The starting design is a 91-residue helical minibinder that lays its first two helices against a bacterial S23 ribosomal protein. All structures and outcomes described here are computed predictions, and none has been measured at the bench.

Target: MRKFKELQIWQLGIEITKAIYKIAEKLPKEERFGIRSQMTRAAVSIPTNIAEGSSRQSDVDFRRFLEIALGSLYELETQLIVLKELSIIDNKELDPIFEIIEQESKMINRFMSKVKTFSNSPTPKPQHLTPKTQPK

Starting design: MEELIKALELLDKIVSIAVNLAEKYRKKNPLASRVVLSLAVEFILDFLKNEDKELYKEFKKIYKEAKKKNPTKVKKKLIKKFKKIAKKIMQ

Here is the predicted structure of the unmutated complex.
Amino acid sequence: MRKFKELQIWQLGIEITKAIYKIAEKLPKEERFGIRSQMTRAAVSIPTNIAEGSSRQSDVDFRRFLEIALGSLYELETQLIVLKELSIIDNKELDPIFEIIEQESKMINRFMSKVKTFSNSPTPKPQHLTPKTQPK
Amino acid sequence: MEELIKALELLDKIVSIAVNLAEKYRKKNPLASRVVLSLAVEFILDFLKNEDKELYKEFKKIYKEAKKKNPTKVKKKLIKKFKKIAKKIMQ
Repeated sequence: MRKFKELQIWQLGIEITKAIYKIAEKLPKEERFGIRSQMTRAAVSIPTNIAEGSSRQSDVDFRRFLEIALGSLYELETQLIVLKELSIIDNKELDPIFEIIEQESKMINRFMSKVKTFSNSPTPKPQHLTPKTQPK
Repeated sequence: MEELIKALELLDKIVSIAVNLAEKYRKKNPLASRVVLSLAVEFILDFLKNEDKELYKEFKKIYKEAKKKNPTKVKKKLIKKFKKIAKKIMQ
């Protein structure tokens, strides 16, 4: 049984989350586009999905949660690119975060390639997503 | 009002950045492309939720049906519809 707190991908996901909350504090509290709340939600989703995937017995399920974490990472990267392109946050503050995001992406992909799928399981499992995509 | 037009101009830029990124990723990283396109739609929905509840309901209904059939095509259609409306308002 794997303890998720020992996973480097989880630890780095926490570091990303901390950095994003610091960036979020610099954004206007009034959100016409919801970027502040979207950023913090995407950041928290990364270590959360890694932790949930690590608790699953199935390698297929674990890989599926890692794919969700990757999706959240790409969402977060896009939001940071928007902040950079609009000059809302100083590049000095964003560039280190972009480096950590790239490192996390590489590590998650590497981890997924080591988590076997279908090597002894002939029936693929349907993807199961946590419903967090419904806006109000 | 002038503040609404400025906010709409900013949103239009944000959506354009996202659409360009989604196209960049389309072949190289299809997952990233789909995520970026979904984010563009979410920016539009969050704006409409605060600024035009009737238009928000219309867009949200179309978006919910997209999840059942052809999500990428419908997302592009929603973005195109938004840009058309935004262009009229900003003129």

On binder helix 1, Leu10, Leu11, Ile14 and Leu21 cover a hydrophobic strip formed by target Phe33, Ile81, Val82 and Leu86. Binder Asn29, Leu31, Ala32 and Val35 gather around target Tyr74. Helix 2 then runs past target Thr78 and Ile35, bringing binder Phe47 and Glu51 to the target loop that holds Arg32 and Phe33.

## Mutant 1: positions 3, 43, 47 and 67

Glutamate 3 to lysine, phenylalanine 43 to tyrosine, phenylalanine 47 to methionine and lysine 67 to alanine together rank far lower than the start. Originally, binder Phe43 rests on target Ile35 and Gln38, and binder Phe47 on target Arg32 and Phe33. Binder Glu3 only grazes that arginine, and Lys67 has no lasting contact. The mutant cannot be placed reliably on the target, so no single mutation can be blamed, and all four are dropped.

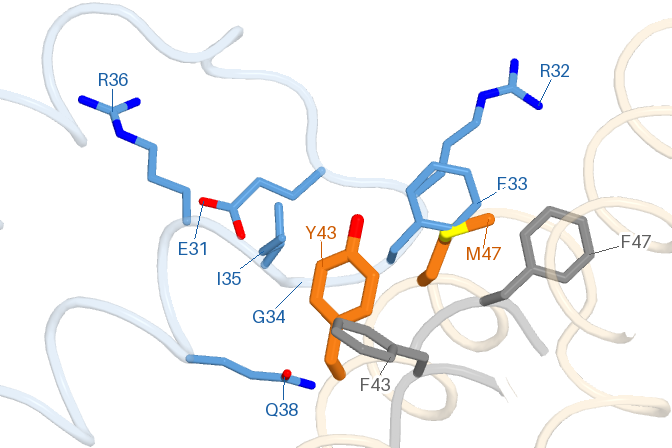
Phenylalanine 43 to tyrosine and phenylalanine 47 to methionine, overlaid on the earlier pose near target Arg32, Phe33, Ile35 and Gln38, with old side chains gray, new ones orange and target residues blue. These views use one predicted model apiece and draw its polar contacts as dashes; the discussion ignores those that don't recur across predictions.

## Mutant 2: position 36

Valine 36 to alanine ranks higher and becomes the best design so far. The valine sits against target Thr78, which the alanine hardly reaches. Elsewhere, binder Ile17 gains contact with target Val82 and Leu86, while binder Phe43 leaves target Gln38. Removing bulk here may let helix 1 settle more snugly onto the hydrophobic strip.

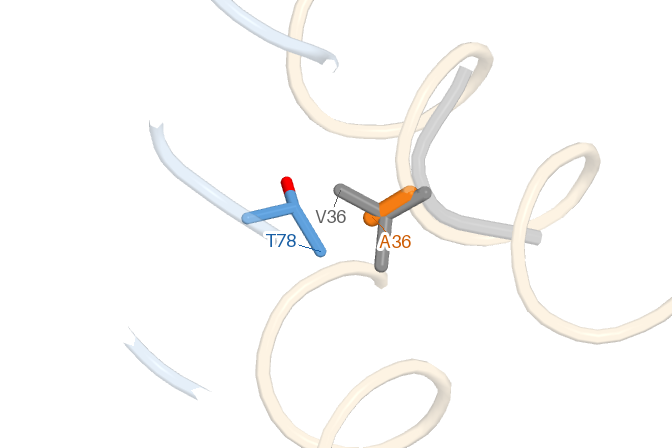
Valine 36 to alanine beside target Thr78.

## Mutant 3: position 43

On its own, phenylalanine 43 to tyrosine ranks about the same and is not kept. The ring stays on target Ile35 and also reaches target Phe33 and Gln38, without evident benefit. Since the hydroxyl is tolerated here, it probably does not explain mutant 1 by itself.

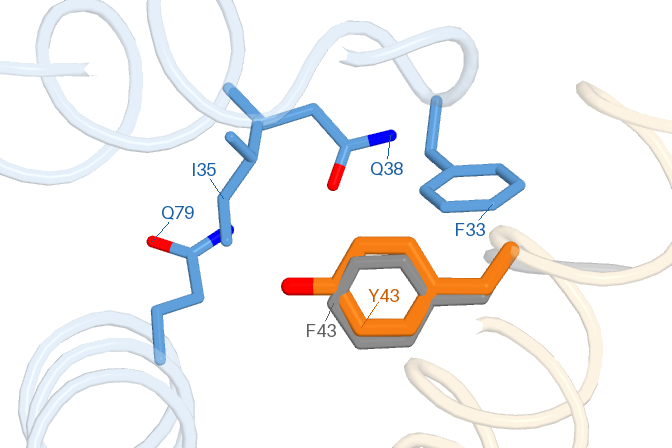
Phenylalanine 43 to tyrosine among target Phe33, Ile35, Gln38 and Gln79.

## Mutant 4: position 25

Tyrosine 25 to lysine is predicted to be helpful and is carried forward with Ala36. The tyrosine brushes target Glu77, whereas the lysine has no settled partner in this structure, and binder Val35 loses touch with target Gly71. These contacts don't explain the gain, although a positive charge near the acidic Glu77 is a plausible reason.

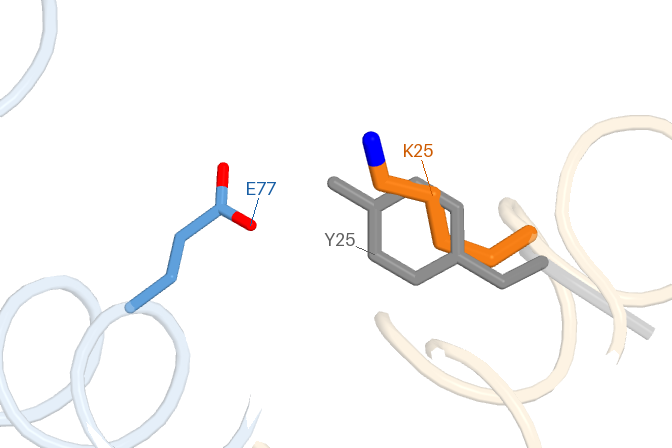
Tyrosine 25 to lysine near target Glu77.

## Mutant 5: position 63

Changing tyrosine 63 to histidine leaves the ranking about where it was. From binder helix 3, the tyrosine just reaches Thr133 in the target's tail, and the histidine makes no persistent contact. So light a touch probably contributes little, and Tyr63 stays.

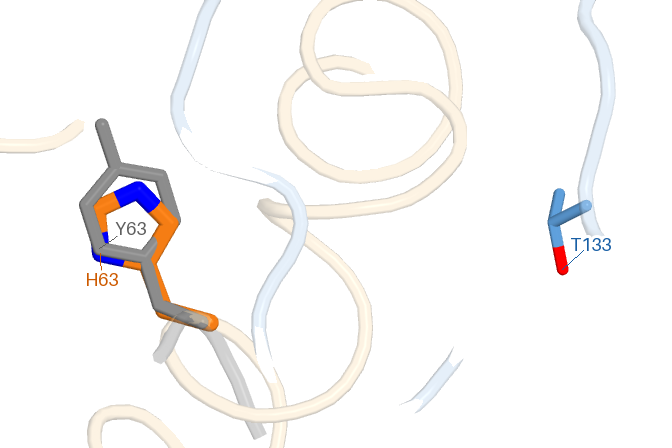
Tyrosine 63 to histidine near target Thr133.

## Mutant 6: position 42

Glutamate 42 to serine is predicted to be harmless but offers no gain, so it is set aside. This glutamate pairs with target Arg41 in the starting design, but in the best design so far it only skims target Thr133. Serine engages nothing consistently, which suggests there is little left to lose here.

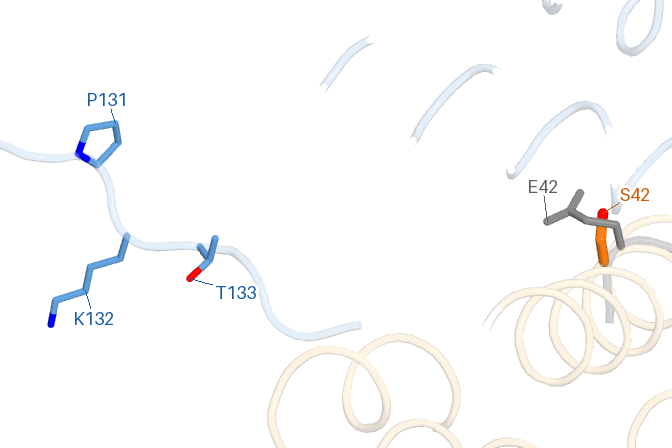
Glutamate 42 to serine with target Pro131, Lys132 and Thr133.

## Mutant 7: position 34

Arginine 34 to glutamate ranks roughly level with the best design so far and is not adopted. Neither side chain holds a contact with the target, which is probably why even a charge reversal goes unnoticed.

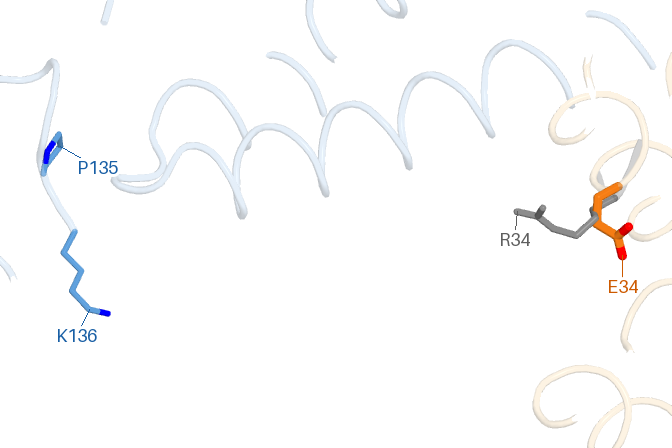
Arginine 34 to glutamate near target Pro135 and Lys136.

## Mutant 8: position 51

Mutating glutamate 51 to threonine makes no real difference to the ranking. The glutamate forms a salt bridge with target Arg32, which the short, neutral threonine gives up. Exposed ion pairs often contribute little because water competes for both charges, and that may apply here. Glu51 remains in the binder.

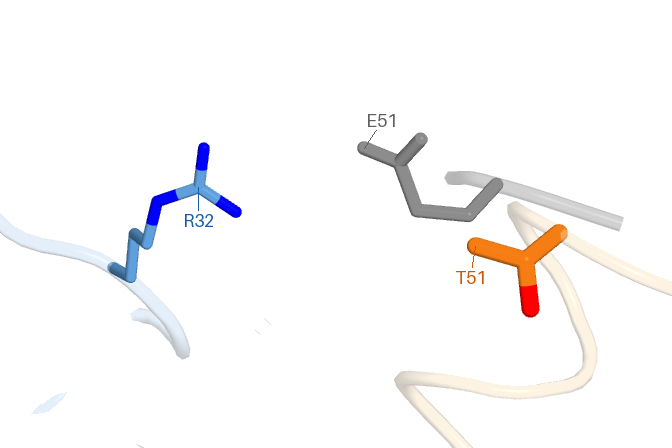
Glutamate 51 to threonine beside target Arg32.

## Mutant 9: position 39

Leucine 39 to alanine is predicted to be harmless, with no advantage, and the leucine is retained. Leucine lies across target Glu75 and Thr78, while alanine reaches only the threonine. Binder Phe43 picks up target Val82, perhaps making up for the lost packing.

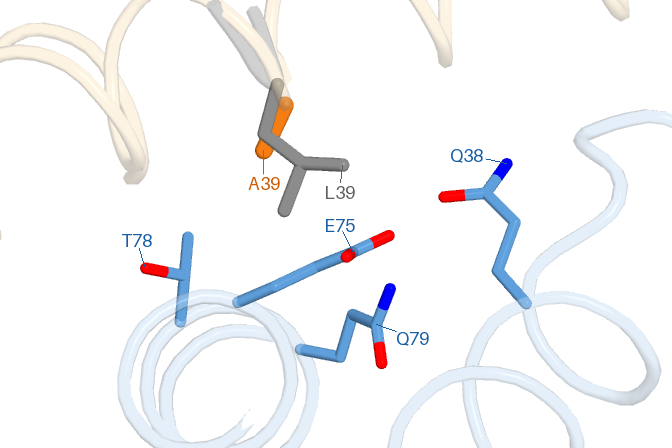
Leucine 39 to alanine among target Gln38, Glu75, Thr78 and Gln79.

## Mutant 10: positions 10, 11, 14 and 42

This mutant combines leucine 10 to isoleucine, leucine 11 to arginine, isoleucine 14 to methionine and glutamate 42 to histidine, and it ranks far lower. Binder Leu10 lies against target Phe33 and Leu86, but isoleucine keeps only a faint touch on the latter. Binder Arg11 and Met14 retain their predecessors' partners, and His42 hydrogen-bonds to target Gln38.

The binder also shifts, separating its Phe47 from target Phe33 and its Glu51 from target Arg32. Disturbed hydrophobic packing around Phe33 is a reasonable explanation, though no one mutation can be singled out. None is kept.

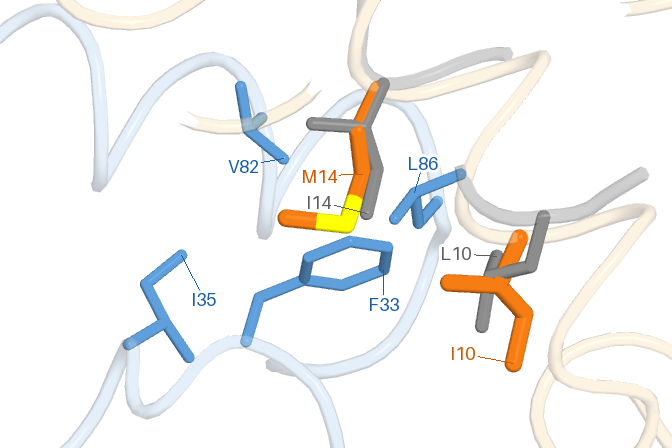
Isoleucine 14 to methionine and leucine 10 to isoleucine with target Phe33, Ile35, Val82 and Leu86.

## Mutant 11: positions 7, 31, 50 and 68

This mutant combines alanine 7 to glutamate, leucine 31 to phenylalanine, asparagine 50 to aspartate and lysine 68 to arginine, and it ranks higher. Binder Glu7 keeps the alanine's contact with target Arg32 and adds a salt bridge. Binder Asp50 pairs with the same arginine, where the asparagine had no regular partner. Binder Phe31 covers target Leu70 and Tyr74 as leucine did, and extends over target Gly71, whose lack of a side chain leaves room for a ring.

Binder position 68 has no firm contact before or after, and binder Phe43 regains target Gln38. Charge pairing, broader packing or both could account for the gain. All four mutations join the best design so far.

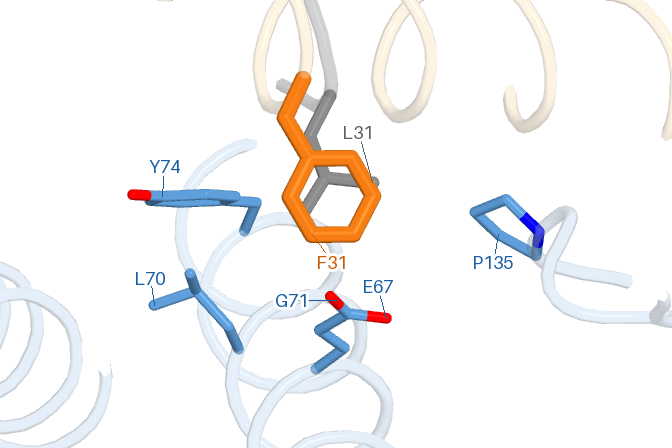
Leucine 31 to phenylalanine with target Glu67, Leu70, Gly71 and Tyr74.

## Mutant 12: positions 17, 21, 36 and 43

Together, isoleucine 17 to tyrosine, leucine 21 to phenylalanine, alanine 36 to valine and phenylalanine 43 to leucine are predicted to be very harmful and are discarded. Beforehand, binder Ile17 and Leu21 between them cover target Thr78, Ile81, Val82, Glu85 and Leu86, and binder Phe43 meets target Phe33, Ile35 and Gln38.

The mutant has no trustworthy bound arrangement to inspect. Larger rings might crowd helix 1 off the target, but the set also removes an aromatic contact and reverses the helpful alanine at 36, so the cause stays open.

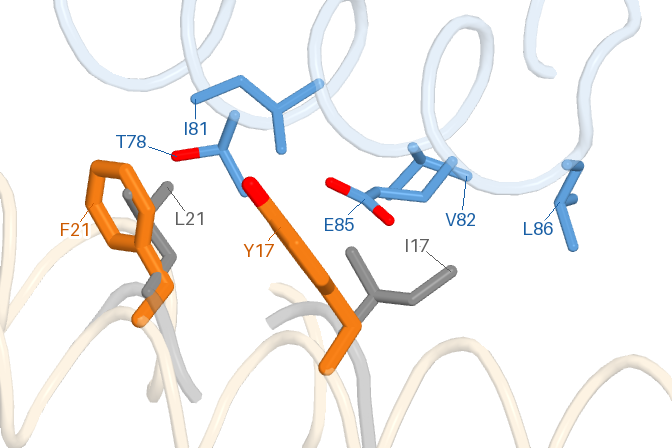
Isoleucine 17 to tyrosine and leucine 21 to phenylalanine, overlaid on the earlier pose beside target Thr78, Ile81, Val82, Glu85 and Leu86.

## Mutant 13: position 50

Aspartate 50 to tyrosine ranks about the same, so the aspartate stays. Tyrosine gives up the salt bridge to target Arg32 without finding another partner, and binder Phe43 loses target Gln38. That bridge looks dispensable, possibly because binder Glu7 and Glu51 remain available to the arginine.

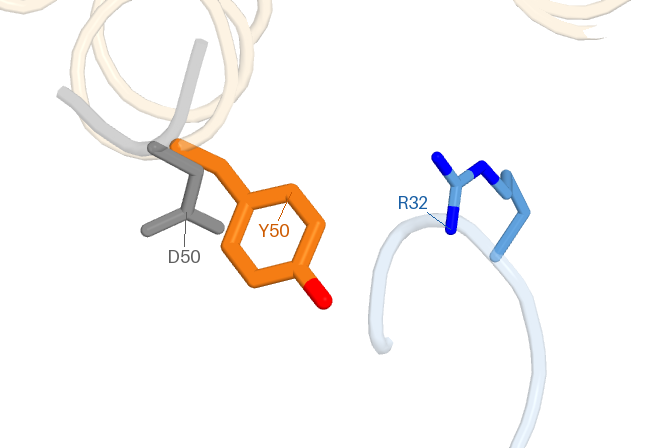
Aspartate 50 to tyrosine near target Arg32.

## Mutant 14: position 36

Alanine 36 to lysine ranks far lower and is rejected. Where alanine scarcely meets target Thr78, lysine hydrogen-bonds to it and forms a salt bridge with target Glu77. However, the binder moves: its Ile17 comes off target Val82 and Leu86, and its Asn29 stops packing against target Tyr74. Taken with mutant 2, this suggests that position 36 needs to be small, and that new polar bonds do not repay the packing they displace.

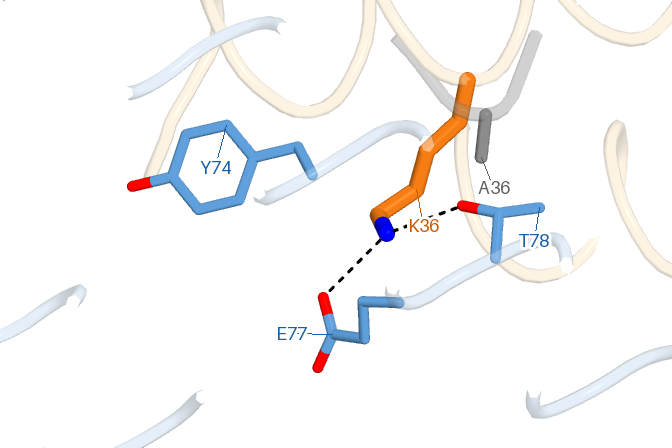
Alanine 36 to lysine with target Tyr74, Glu77 and Thr78.

## Mutant 15: position 42

Glutamate 42 to tryptophan is predicted to be neutral and is not carried forward. In the best design so far, the glutamate sits near the like charge of target Glu75. Tryptophan removes that pairing but finds no stable contact, while binder Leu39 and Phe43 lose target Glu75 and Gln38, respectively. As with serine, the position appears indifferent to the change.

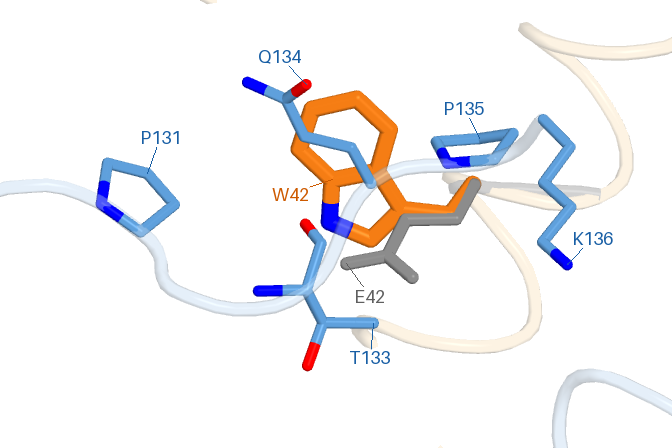
Glutamate 42 to tryptophan near target Pro131, Thr133, Gln134, Pro135 and Lys136.

## Mutant 16: position 32

Changing alanine 32 to valine is predicted to be strongly harmful, and alanine is retained. Both residues touch target Tyr74. With valine, binder Lys25 loses the salt bridge it has by now formed with target Glu77, binder Phe43 leaves target Gln38, and binder Glu42 is no longer close to target Glu75. A branched side chain may act as a wedge against the tyrosine, though these modest changes only partly explain so large a drop.

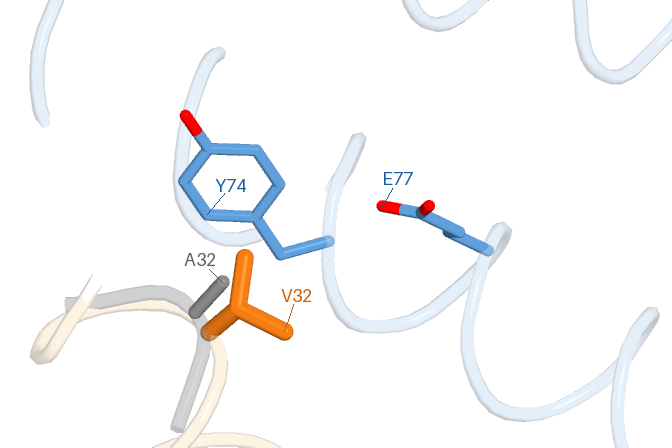
Alanine 32 to valine beside target Tyr74 and Glu77.

## Mutant 17: position 7

Glutamate 7 to glutamine leaves the ranking essentially unchanged and is not taken up. Glutamine still lies against target Arg32, with a hydrogen bond replacing the salt bridge, while binder Phe43 loses target Gln38. The charge at position 7 therefore seems optional, at least with binder Asp50 and Glu51 present.

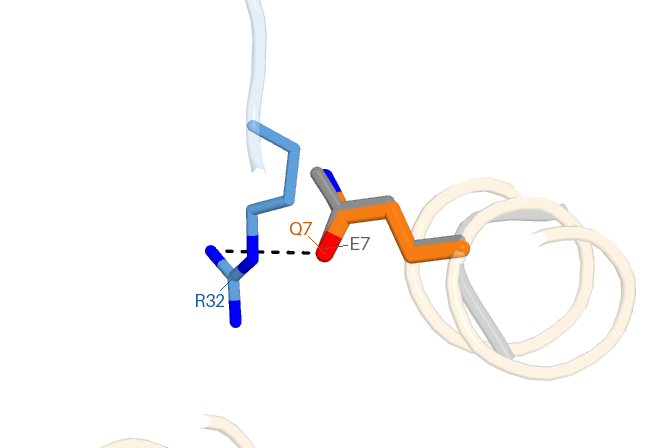
Glutamate 7 to glutamine beside target Arg32.

## Mutant 18: position 47

Phenylalanine 47 to leucine ranks far lower, so phenylalanine stays. The ring rests against target Arg32 and Phe33, and with leucine no convincing docked position emerges. A flat aromatic face can stack on both arginine and phenylalanine, which an aliphatic side chain probably cannot match. That reading also fits mutant 1, which has methionine here among its other mutations.

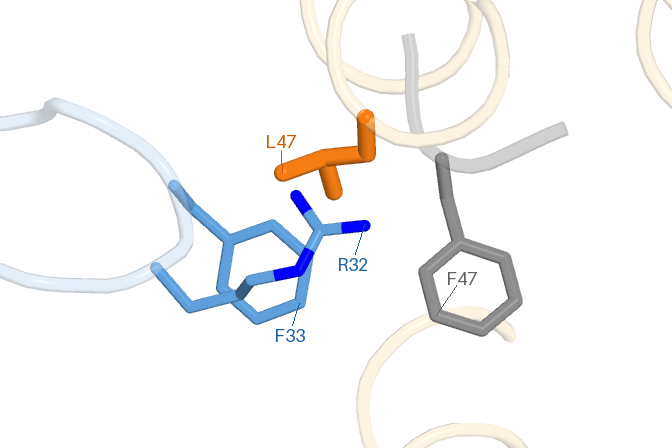
Phenylalanine 47 to leucine, overlaid on the earlier pose next to target Arg32 and Phe33.

## The overall best design

Mutant 11 is the best overall and ranks far higher than the start. It carries valine 36 to alanine, tyrosine 25 to lysine, alanine 7 to glutamate, leucine 31 to phenylalanine, asparagine 50 to aspartate and lysine 68 to arginine, and its interface is predicted with confidence.

Final design: MEELIKELELLDKIVSIAVNLAEKKRKKNPFASRVALSLAVEFILDFLKDEDKELYKEFKKIYKEAKRKNPTKVKKKLIKKFKKIAKKIMQ

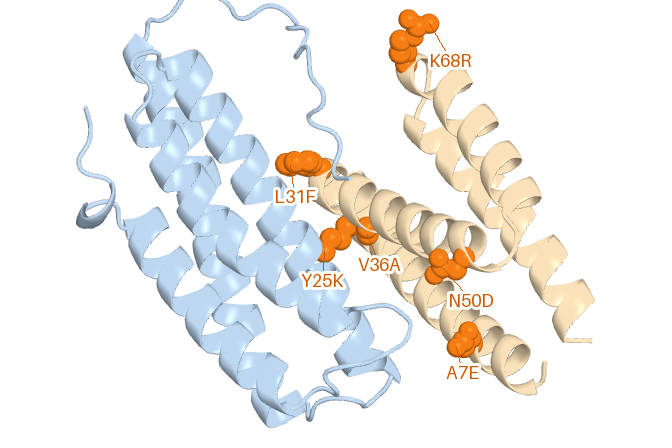
The whole final complex, with the target pale blue, the binder pale orange and side chains that differ from the start as orange spheres.

## What this target wants

The predictions favor a hydrophobic face with closely fitted side-chain sizes. Binder Phe47 supplies an aromatic ring for target Arg32 and Phe33, with phenylalanine or tyrosine acceptable at nearby binder position 43. Binder Leu10, Leu11, Ile14, Ile17 and Leu21 cover the hydrophobic strip, although they are mutated only in groups. Small residues are favored at binder positions 32 and 36, opposite target Tyr74 and Thr78.

Around that core, the predictions favor lysine over tyrosine at binder position 25, near target Glu77. Binder Phe31 and the added acids around target Arg32 belong to a helpful set, but the charge at binder position 7, 50 or 51 can be removed singly at little cost. Binder positions 34, 39, 42 and 63 tolerate the substitutions tried. The changes to avoid are extra bulk at 32 or 36, loss of the ring at 47, and polar contacts gained at the expense of hydrophobic packing.